Interviewer: The target is the transcription modulator YdgT from the Tenebrionibacter/Tenebrionicola group, possibly just one domain of it.

Its sequence: MTVLDYLLKFRKVNTLESLEKLFDRLNYSLTNTNDIINMYRAADHRRAELVSGGRLFDPGQVPKSIWRYVQ

The starting nanobody: QVQLQQSGGGLVQAGGSLRLSCAASGRTSRIRAYGWFRQAPGKEREFVGGIRVVDGKTTYADSVRGRFTISRDDAKATVYLQMNSLKPEDTAVYYCATSRLFRDISDEDFYSIWGQGTQVTVSS

Predicted starting complex, target first:
């Protein structure tokens, strides 16, 4: 699955708590390194959206200043 | 709640070697990368090298490539910086850091937890 495929899955939840539960489930089940990397990138992107009040960003468009607020 | 404990460092003659250690403790399952940075007196902190946890891929600054090697002991949540062929310009405080983000490993802005620093002094 691509980064965007995982991002669309993560966008179905709207809190950091629910995101991390979904992330943990995927991280436990995935075995392919490329899928894991794509999932990690998508999860980081969604974390950035959620700490920005739920604002959606296109892939590659998260302002750099936002990343310091991602826990 | 990750804490980093650095060890190693010290004085060495040019051409010598040192090995630095960085042991992570606490909730280490969230760590995506370890980075090594250094800061010489009067200079800005700079990236030295880093390692991705998912696949062990390493990245090095051009100034240390071929001389420094990063390794990780998965069982101990510990990374090492092996520094060979040391030069006086390698003299600096060396910092280990961790990132929770799968982002550019060389950018210090993506690292949230930092070790205490270890002095390395290379005499000519």
């Amino acid at each position: 699955m691509t980064v965007l495929d995982y991002l669309l899955k993560f966008r179905k939840v709207n809190t950091l708590e629910s995101l991390e539960k979904l992330f943990d489930r995927l991280n436990y089940s995935l075995t392919n390194t490329n899928d894991i990397i794509n999932m990690y990138r998508a999860a980081d992107h969604r974390r950035a959206e959620l700490v920005s009040g739920g604002r959606l960003f296109d892939p590659g468009q998260v302002p750099k200043s936002i990343w310091r607020y991602v826990q | 709640q990750v804490q980093l404990q650095q060890s190693g460092g010290g004085l060495v003659q040019a051409g010598g070697s040192l090995r630095l250690s960085c042991a992570a403790s606490g909730r280490t399952s969230r760590i995506r990368a370890y980075g090594w940075f250094r800061q010489a007196p009067g200079k800005e902190r700079e990236f030295v090298g880093g390692i991705r946890v998912v696949d062990g891929k390493t990245t090095y600054a051009d100034s240390v490539r071929g001389r420094f090697t990063i390794s990780r002991d998965d069982a101990k949540a510990t990374v090492y910086l092996q520094m060979n062929s040391l030069k006086p310009e390698d003299t600096a405080v060396y910092y280990c850091a961790t990132s929770r983000l799968f982002r550019d490993i060389s950018d210090e802005d993506f690292y949230s937890i930092w070790g205490q620093g270890t002095q390395v002094t290379v005499s000519s």

Where do they meet?

Designer: At a mostly helical site on the target, including hydrophobic Ile36, Ile37, Tyr40 and Trp67, charged Arg41, Asp44 and Lys64, and terminal Val70 and Gln71. Numbering is sequential along each chain, not an antibody scheme. All structures and outcomes here are computed, with no binding measured.

Interviewer: Binder Phe110, in CDR3, rests against target Trp67. In what direction, if any, would Phe110→Ser move binding?

Designer: Downward, by prediction. Serine makes no lasting contact, probably because it is too small to reach the tryptophan.

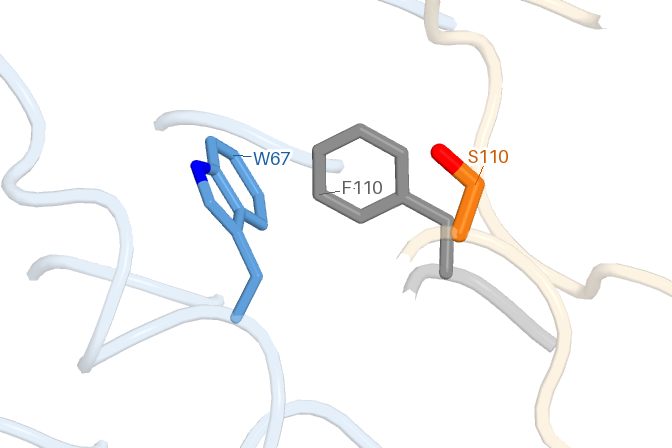
Phe110→Ser beside target Trp67, with the old side chain gray, the new one orange and target residues blue. Here and below, any dashes link polar atoms that lie close in one sampled model; a bond that most other predictions lack is treated as absent in the text.

Interviewer: Might Phe110→Tyr, at that same Trp67 contact, be expected to bind more poorly?

Designer: No; it should bind better, and this design becomes the parent sequence for further substitutions. Tyrosine keeps the Trp67 contact and adds target Lys64, perhaps through its extra reach.

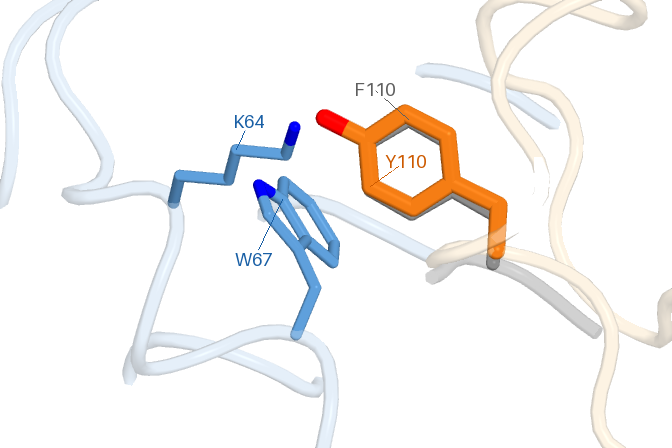
Phe110→Tyr with target Lys64 and Trp67.

Interviewer: Arg103 in CDR3 also touches target Trp67. In your view, does Arg103→Tyr make the binder stick better?

Designer: No, predicted binding is much worse. Tyrosine touches target Asp44 and Trp67, and binder Ser112 gains a hydrogen bond to target Gln71, but binder Asp109 loses its packing against target Lys64. A rigid ring may fit poorly here.

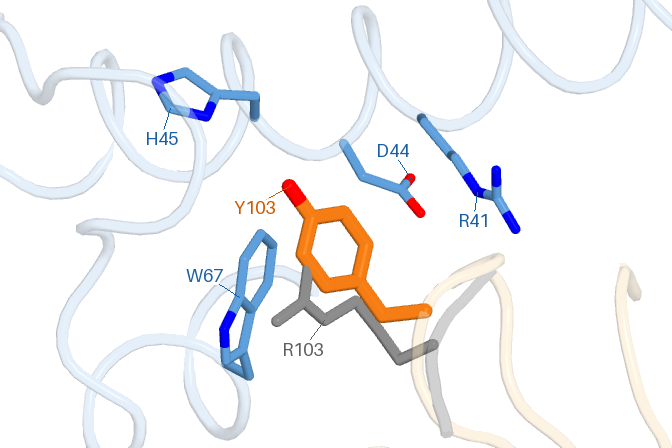
Arg103→Tyr with target Arg41, Asp44, His45 and Trp67.

Interviewer: Arg32 in CDR1 lies against target Tyr40. Should I expect Arg32→Ala to boost binding?

Designer: No, expect a decline. Alanine seems too short to reach Tyr40, and new salt bridges from binder Arg30 and Arg100 to target Asp24 and Glu20 apparently don't compensate.

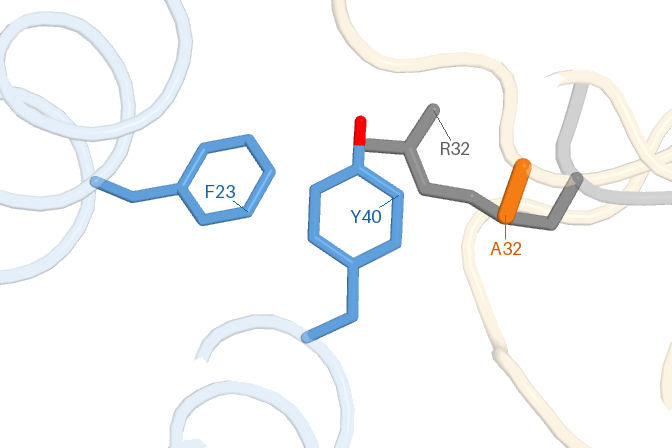
Arg32→Ala with target Phe23 and Tyr40.

Interviewer: Asp107 in CDR3 forms a salt bridge with target Lys64. Does Asp107→Lys do anything to binding at all?

Designer: Yes, it greatly weakens predicted binding. That bridge disappears, as does the one from binder Asp109. The new positive charge probably repels Lys64.

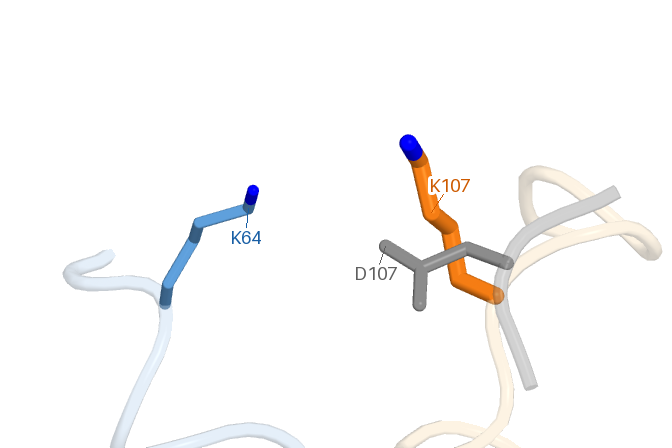
Asp107→Lys with target Lys64.

Interviewer: Phe102 in CDR3 nestles against target Ile37, Tyr40 and Arg41, its backbone hydrogen-bonded to Asp44. Which way, if any, would Phe102→Trp move binding?

Designer: Sharply downward, in the prediction. Tryptophan may be too bulky, but the binder cannot be placed reliably, so no contacts confirm that.

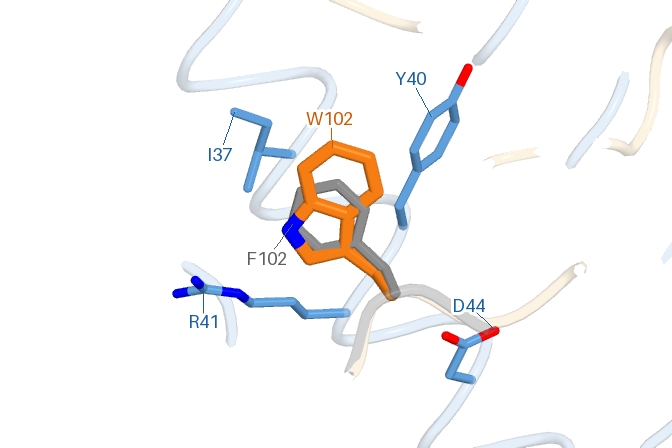
Phe102→Trp with target Ile37, Tyr40, Arg41 and Asp44.

Interviewer: In CDR3, Arg103 touches target Trp67, while Asp109 lies against target Lys64 and pairs with its charge. Might Arg103→Lys with Asp109→Glu bind more poorly?

Designer: No; it should bind better, and both substitutions enter the parent sequence. The charges and contacts stay the same, leaving the gain unexplained, and neither substitution can take sole credit.

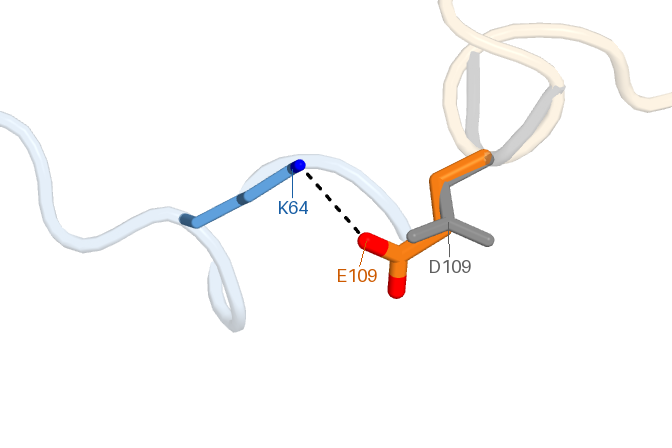
Asp109→Glu with target Lys64.

Interviewer: Back at binder Phe102, against target Ile37, Tyr40 and Arg41, does Phe102→Met make the binder stick better?

Designer: Yes, it improves predicted binding and joins the parent sequence. Methionine keeps those contacts and the backbone hydrogen bond, while binder Leu101 picks up target Asp44. A flexible hydrophobic chain may settle here more easily than a ring.

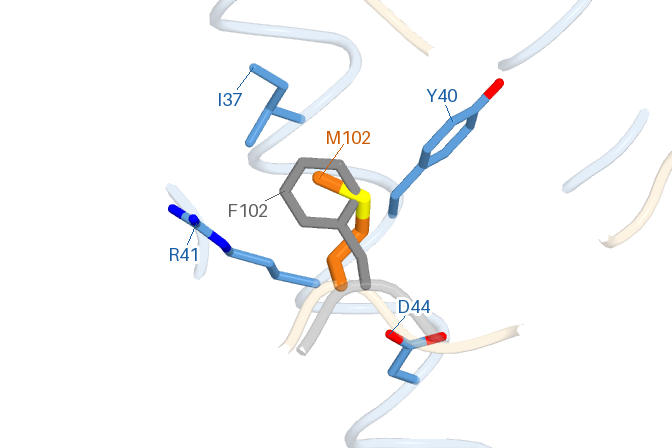
Phe102→Met with target Ile37, Tyr40, Arg41 and Asp44.

Interviewer: Val54 in CDR2 sits against target Ile36 and Ile37. Should I expect a boost from Val54→Asp?

Designer: No, expect a steep decline. Aspartate finds no stable partner, and binder Arg100 loses its hydrogen bond to target Val70. A charge probably suits this oily patch poorly, since burying it means shedding water.

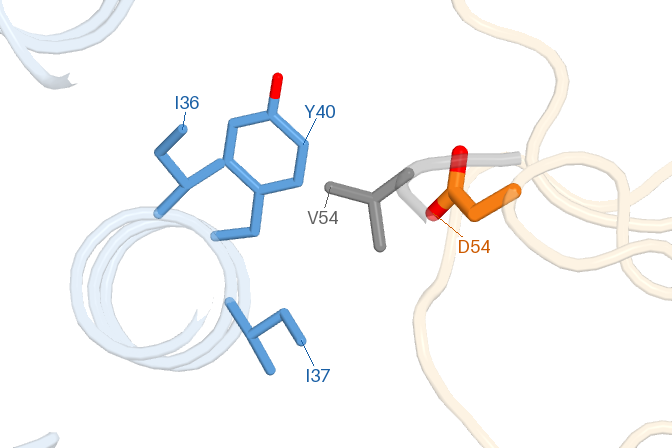
Val54→Asp with target Ile36, Ile37 and Tyr40.

Interviewer: Arg100 in CDR3 touches target Val70 and Gln71, hydrogen-bonding to the Val70 backbone. Does Arg100→Asn do anything to binding?

Designer: Not really; it is predicted to be about neutral, so the parent sequence keeps arginine. Asparagine only grazes target Asp44 and Gln71, and binder Tyr110 loses target Lys64. Arginine's contacts seem dispensable.

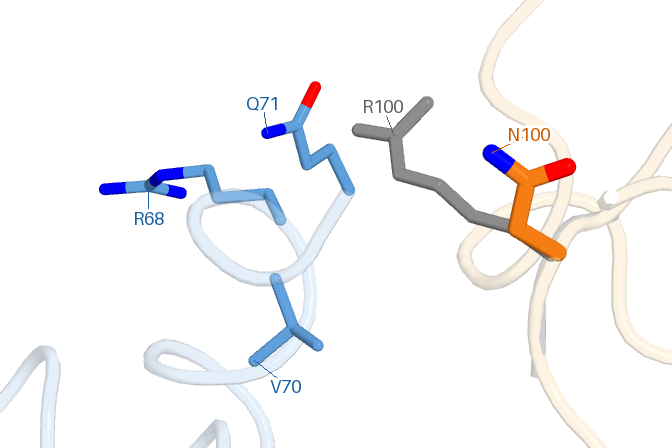
Arg100→Asn with target Arg68, Val70 and Gln71.

Interviewer: Arg52 in CDR2 sits near the similarly charged target Arg41, and binder Glu109 bridges to target Lys64. In what direction would Arg52→Asn with Glu109→Lys move binding?

Designer: Far downward, as modelled. Asn52 holds no contact, Lys109 faces Lys64 with a like charge, and binder Tyr110 loses that lysine, although binder Asp55 gains target Ile37. The charge reversal is a plausible cause, but it is not isolated.

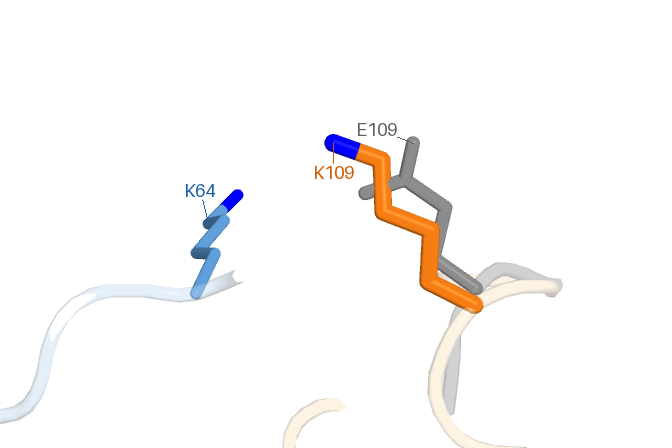
Glu109→Lys with target Lys64.

Interviewer: Binder Tyr110 leans on target Lys64 and Trp67. Might Tyr110→Gly bind more poorly?

Designer: Yes, much poorer binding is expected. Glycine touches neither, binder Lys103 loses Trp67, and binder Asp107 loses its salt bridge. The ring may brace its neighbours as well as touching the target.

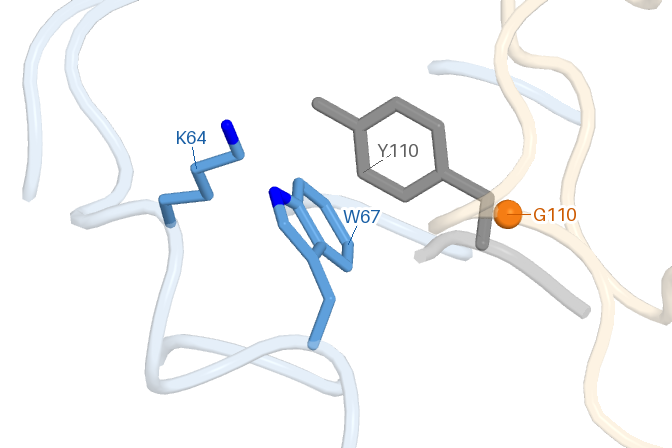
Tyr110→Gly with target Lys64 and Trp67.

Interviewer: Take that same tyrosine, plus binder Arg52 near target Arg41. Does Arg52→Lys with Tyr110→Thr make the binder stick better?

Designer: No, computed binding is far worse. Lys52 remains near Arg41, and Thr110 has no lasting contact. Binder Met102 loses target Ile37, while target Lys64 loses its bridge to binder Asp107 and its packing with Glu109. Ring loss would fit the serine and glycine results, though Lys52 may contribute.

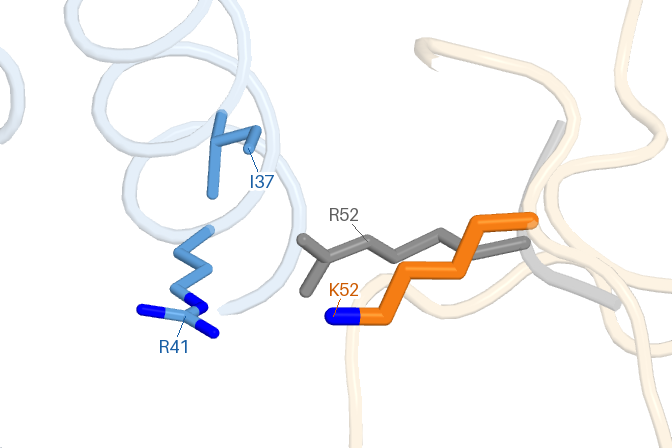
Arg52→Lys with target Ile37 and Arg41.

Interviewer: Binder Lys103 lies along target Trp67. Should I expect Lys103→Gly to boost binding?

Designer: No, expect a large decline. That contact vanishes, and binder Arg100 lets go of target Val70 as CDR3 gains contacts with target Gln71. Glycine probably both removes useful packing and loosens the loop.

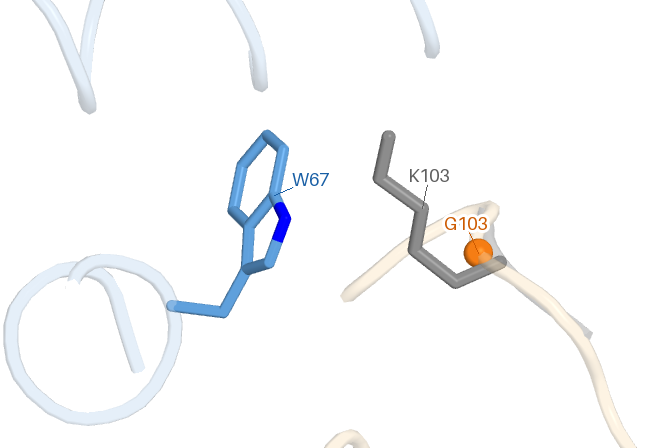
Lys103→Gly with target Trp67.

Interviewer: With binder Lys103 on target Trp67 and binder Glu109 bridging target Lys64, does Lys103→Phe plus Glu109→Asp do anything?

Designer: Yes, it greatly weakens modelled binding. Both positions keep their partners, but CDR3 again trades contacts with target Val70 for new ones with Gln71. The earlier tyrosine at 103 suggests the ring is unwelcome, though this pair cannot establish that.

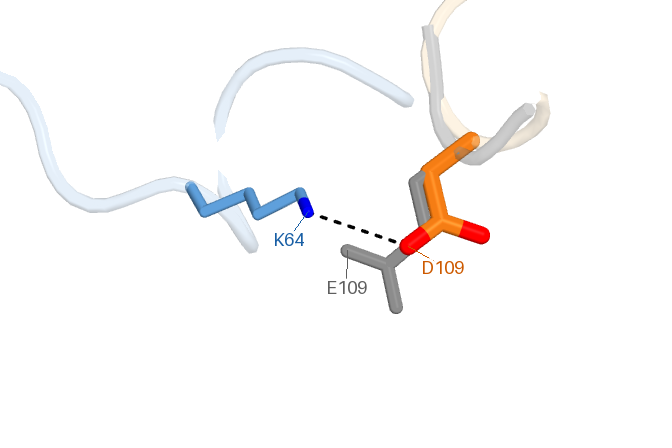
Glu109→Asp with target Lys64.

Interviewer: Leu101 in CDR3 touches target Asp44, Trp67 and Val70. Which way would Leu101→Trp move binding?

Designer: Steeply downward, by prediction. Tryptophan touches the same residues, while binder Arg100 loses its packing against Val70. The space may be too tight for so large a ring.

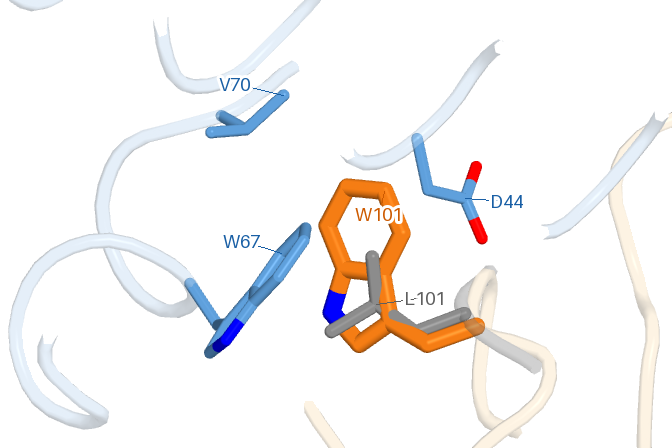
Leu101→Trp with target Asp44, Trp67 and Val70.

Interviewer: Binder Arg100 meets target Val70 and Gln71, and binder Glu109 pairs with target Lys64. Might Arg100→Thr with Glu109→Asp bind more poorly?

Designer: No; predicted binding is similar, and the parent sequence stands. Threonine merely brushes target Asp44, Val70 and Gln71, while aspartate keeps the salt bridge. Both substitutions seem tolerated, unless their effects cancel.

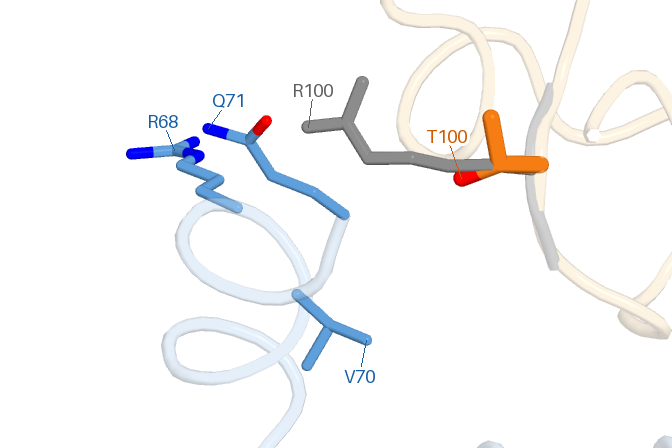
Arg100→Thr with target Arg68, Val70 and Gln71.

Interviewer: Consider that arginine again, alongside binder Met102 against target Ile37, Tyr40 and Arg41. Does Arg100→Pro with Met102→Phe make the binder stick better?

Designer: No, it makes predicted binding much worse. Proline touches only target Gln71, while phenylalanine keeps methionine's contacts. Undoing the earlier methionine gain probably costs something, and proline may strain the loop, but their shares are unknown.

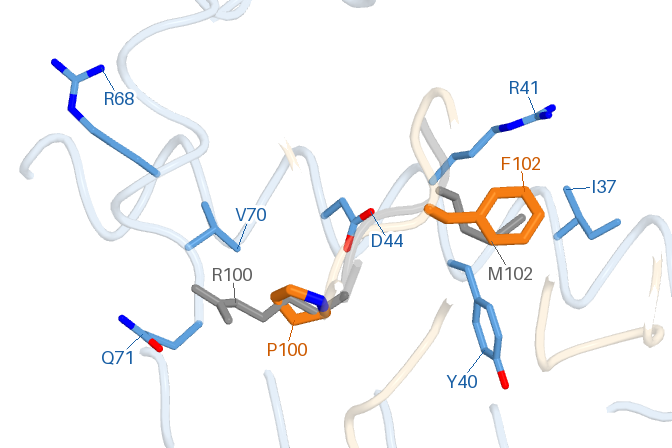
Arg100→Pro and Met102→Phe with target Ile37, Tyr40, Arg41, Asp44, Val70 and Gln71.

Interviewer: Which design comes out best overall?

Designer: The one carrying Phe102→Met, Arg103→Lys, Asp109→Glu and Phe110→Tyr. It is predicted to bind far better than the starting nanobody, with a confidently modelled interface.

Its sequence: QVQLQQSGGGLVQAGGSLRLSCAASGRTSRIRAYGWFRQAPGKEREFVGGIRVVDGKTTYADSVRGRFTISRDDAKATVYLQMNSLKPEDTAVYYCATSRLMKDISDEEYYSIWGQGTQVTVSS

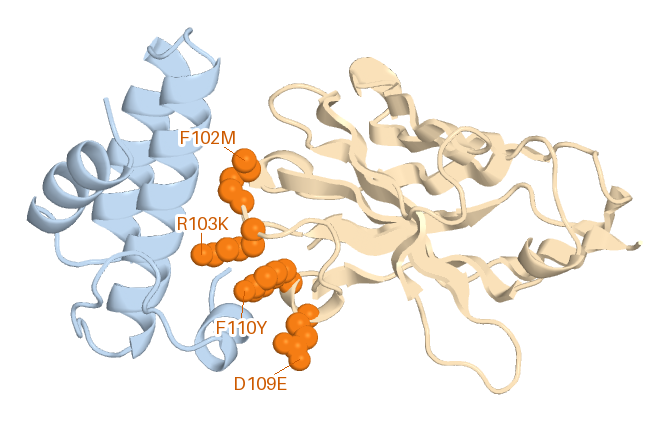
The final complex, with the target pale blue, the binder pale orange and the substituted side chains as orange spheres.

Interviewer: So what does this target want from a binder?

Designer: The predictions favor an interface carried mainly by CDR3. Around target Trp67 and Lys64, they favor an aromatic ring at binder position 110, preferably tyrosine, a long, flexible, positive side chain at 103, and acids at 107 and 109. Nearby, they favor medium-sized hydrophobic side chains, leucine at 101 and methionine at 102. Binder Val54 and Arg32 add support against the target's isoleucines and Tyr40, respectively, while binder position 100 appears to tolerate smaller polar residues.

They disfavor tryptophan at 101 or 102, a ring or glycine at 103, small residues at 32 or 110, an acid at 54, and positive charge facing target Lys64. Proline at 100 is suspect, though it appears only alongside another substitution.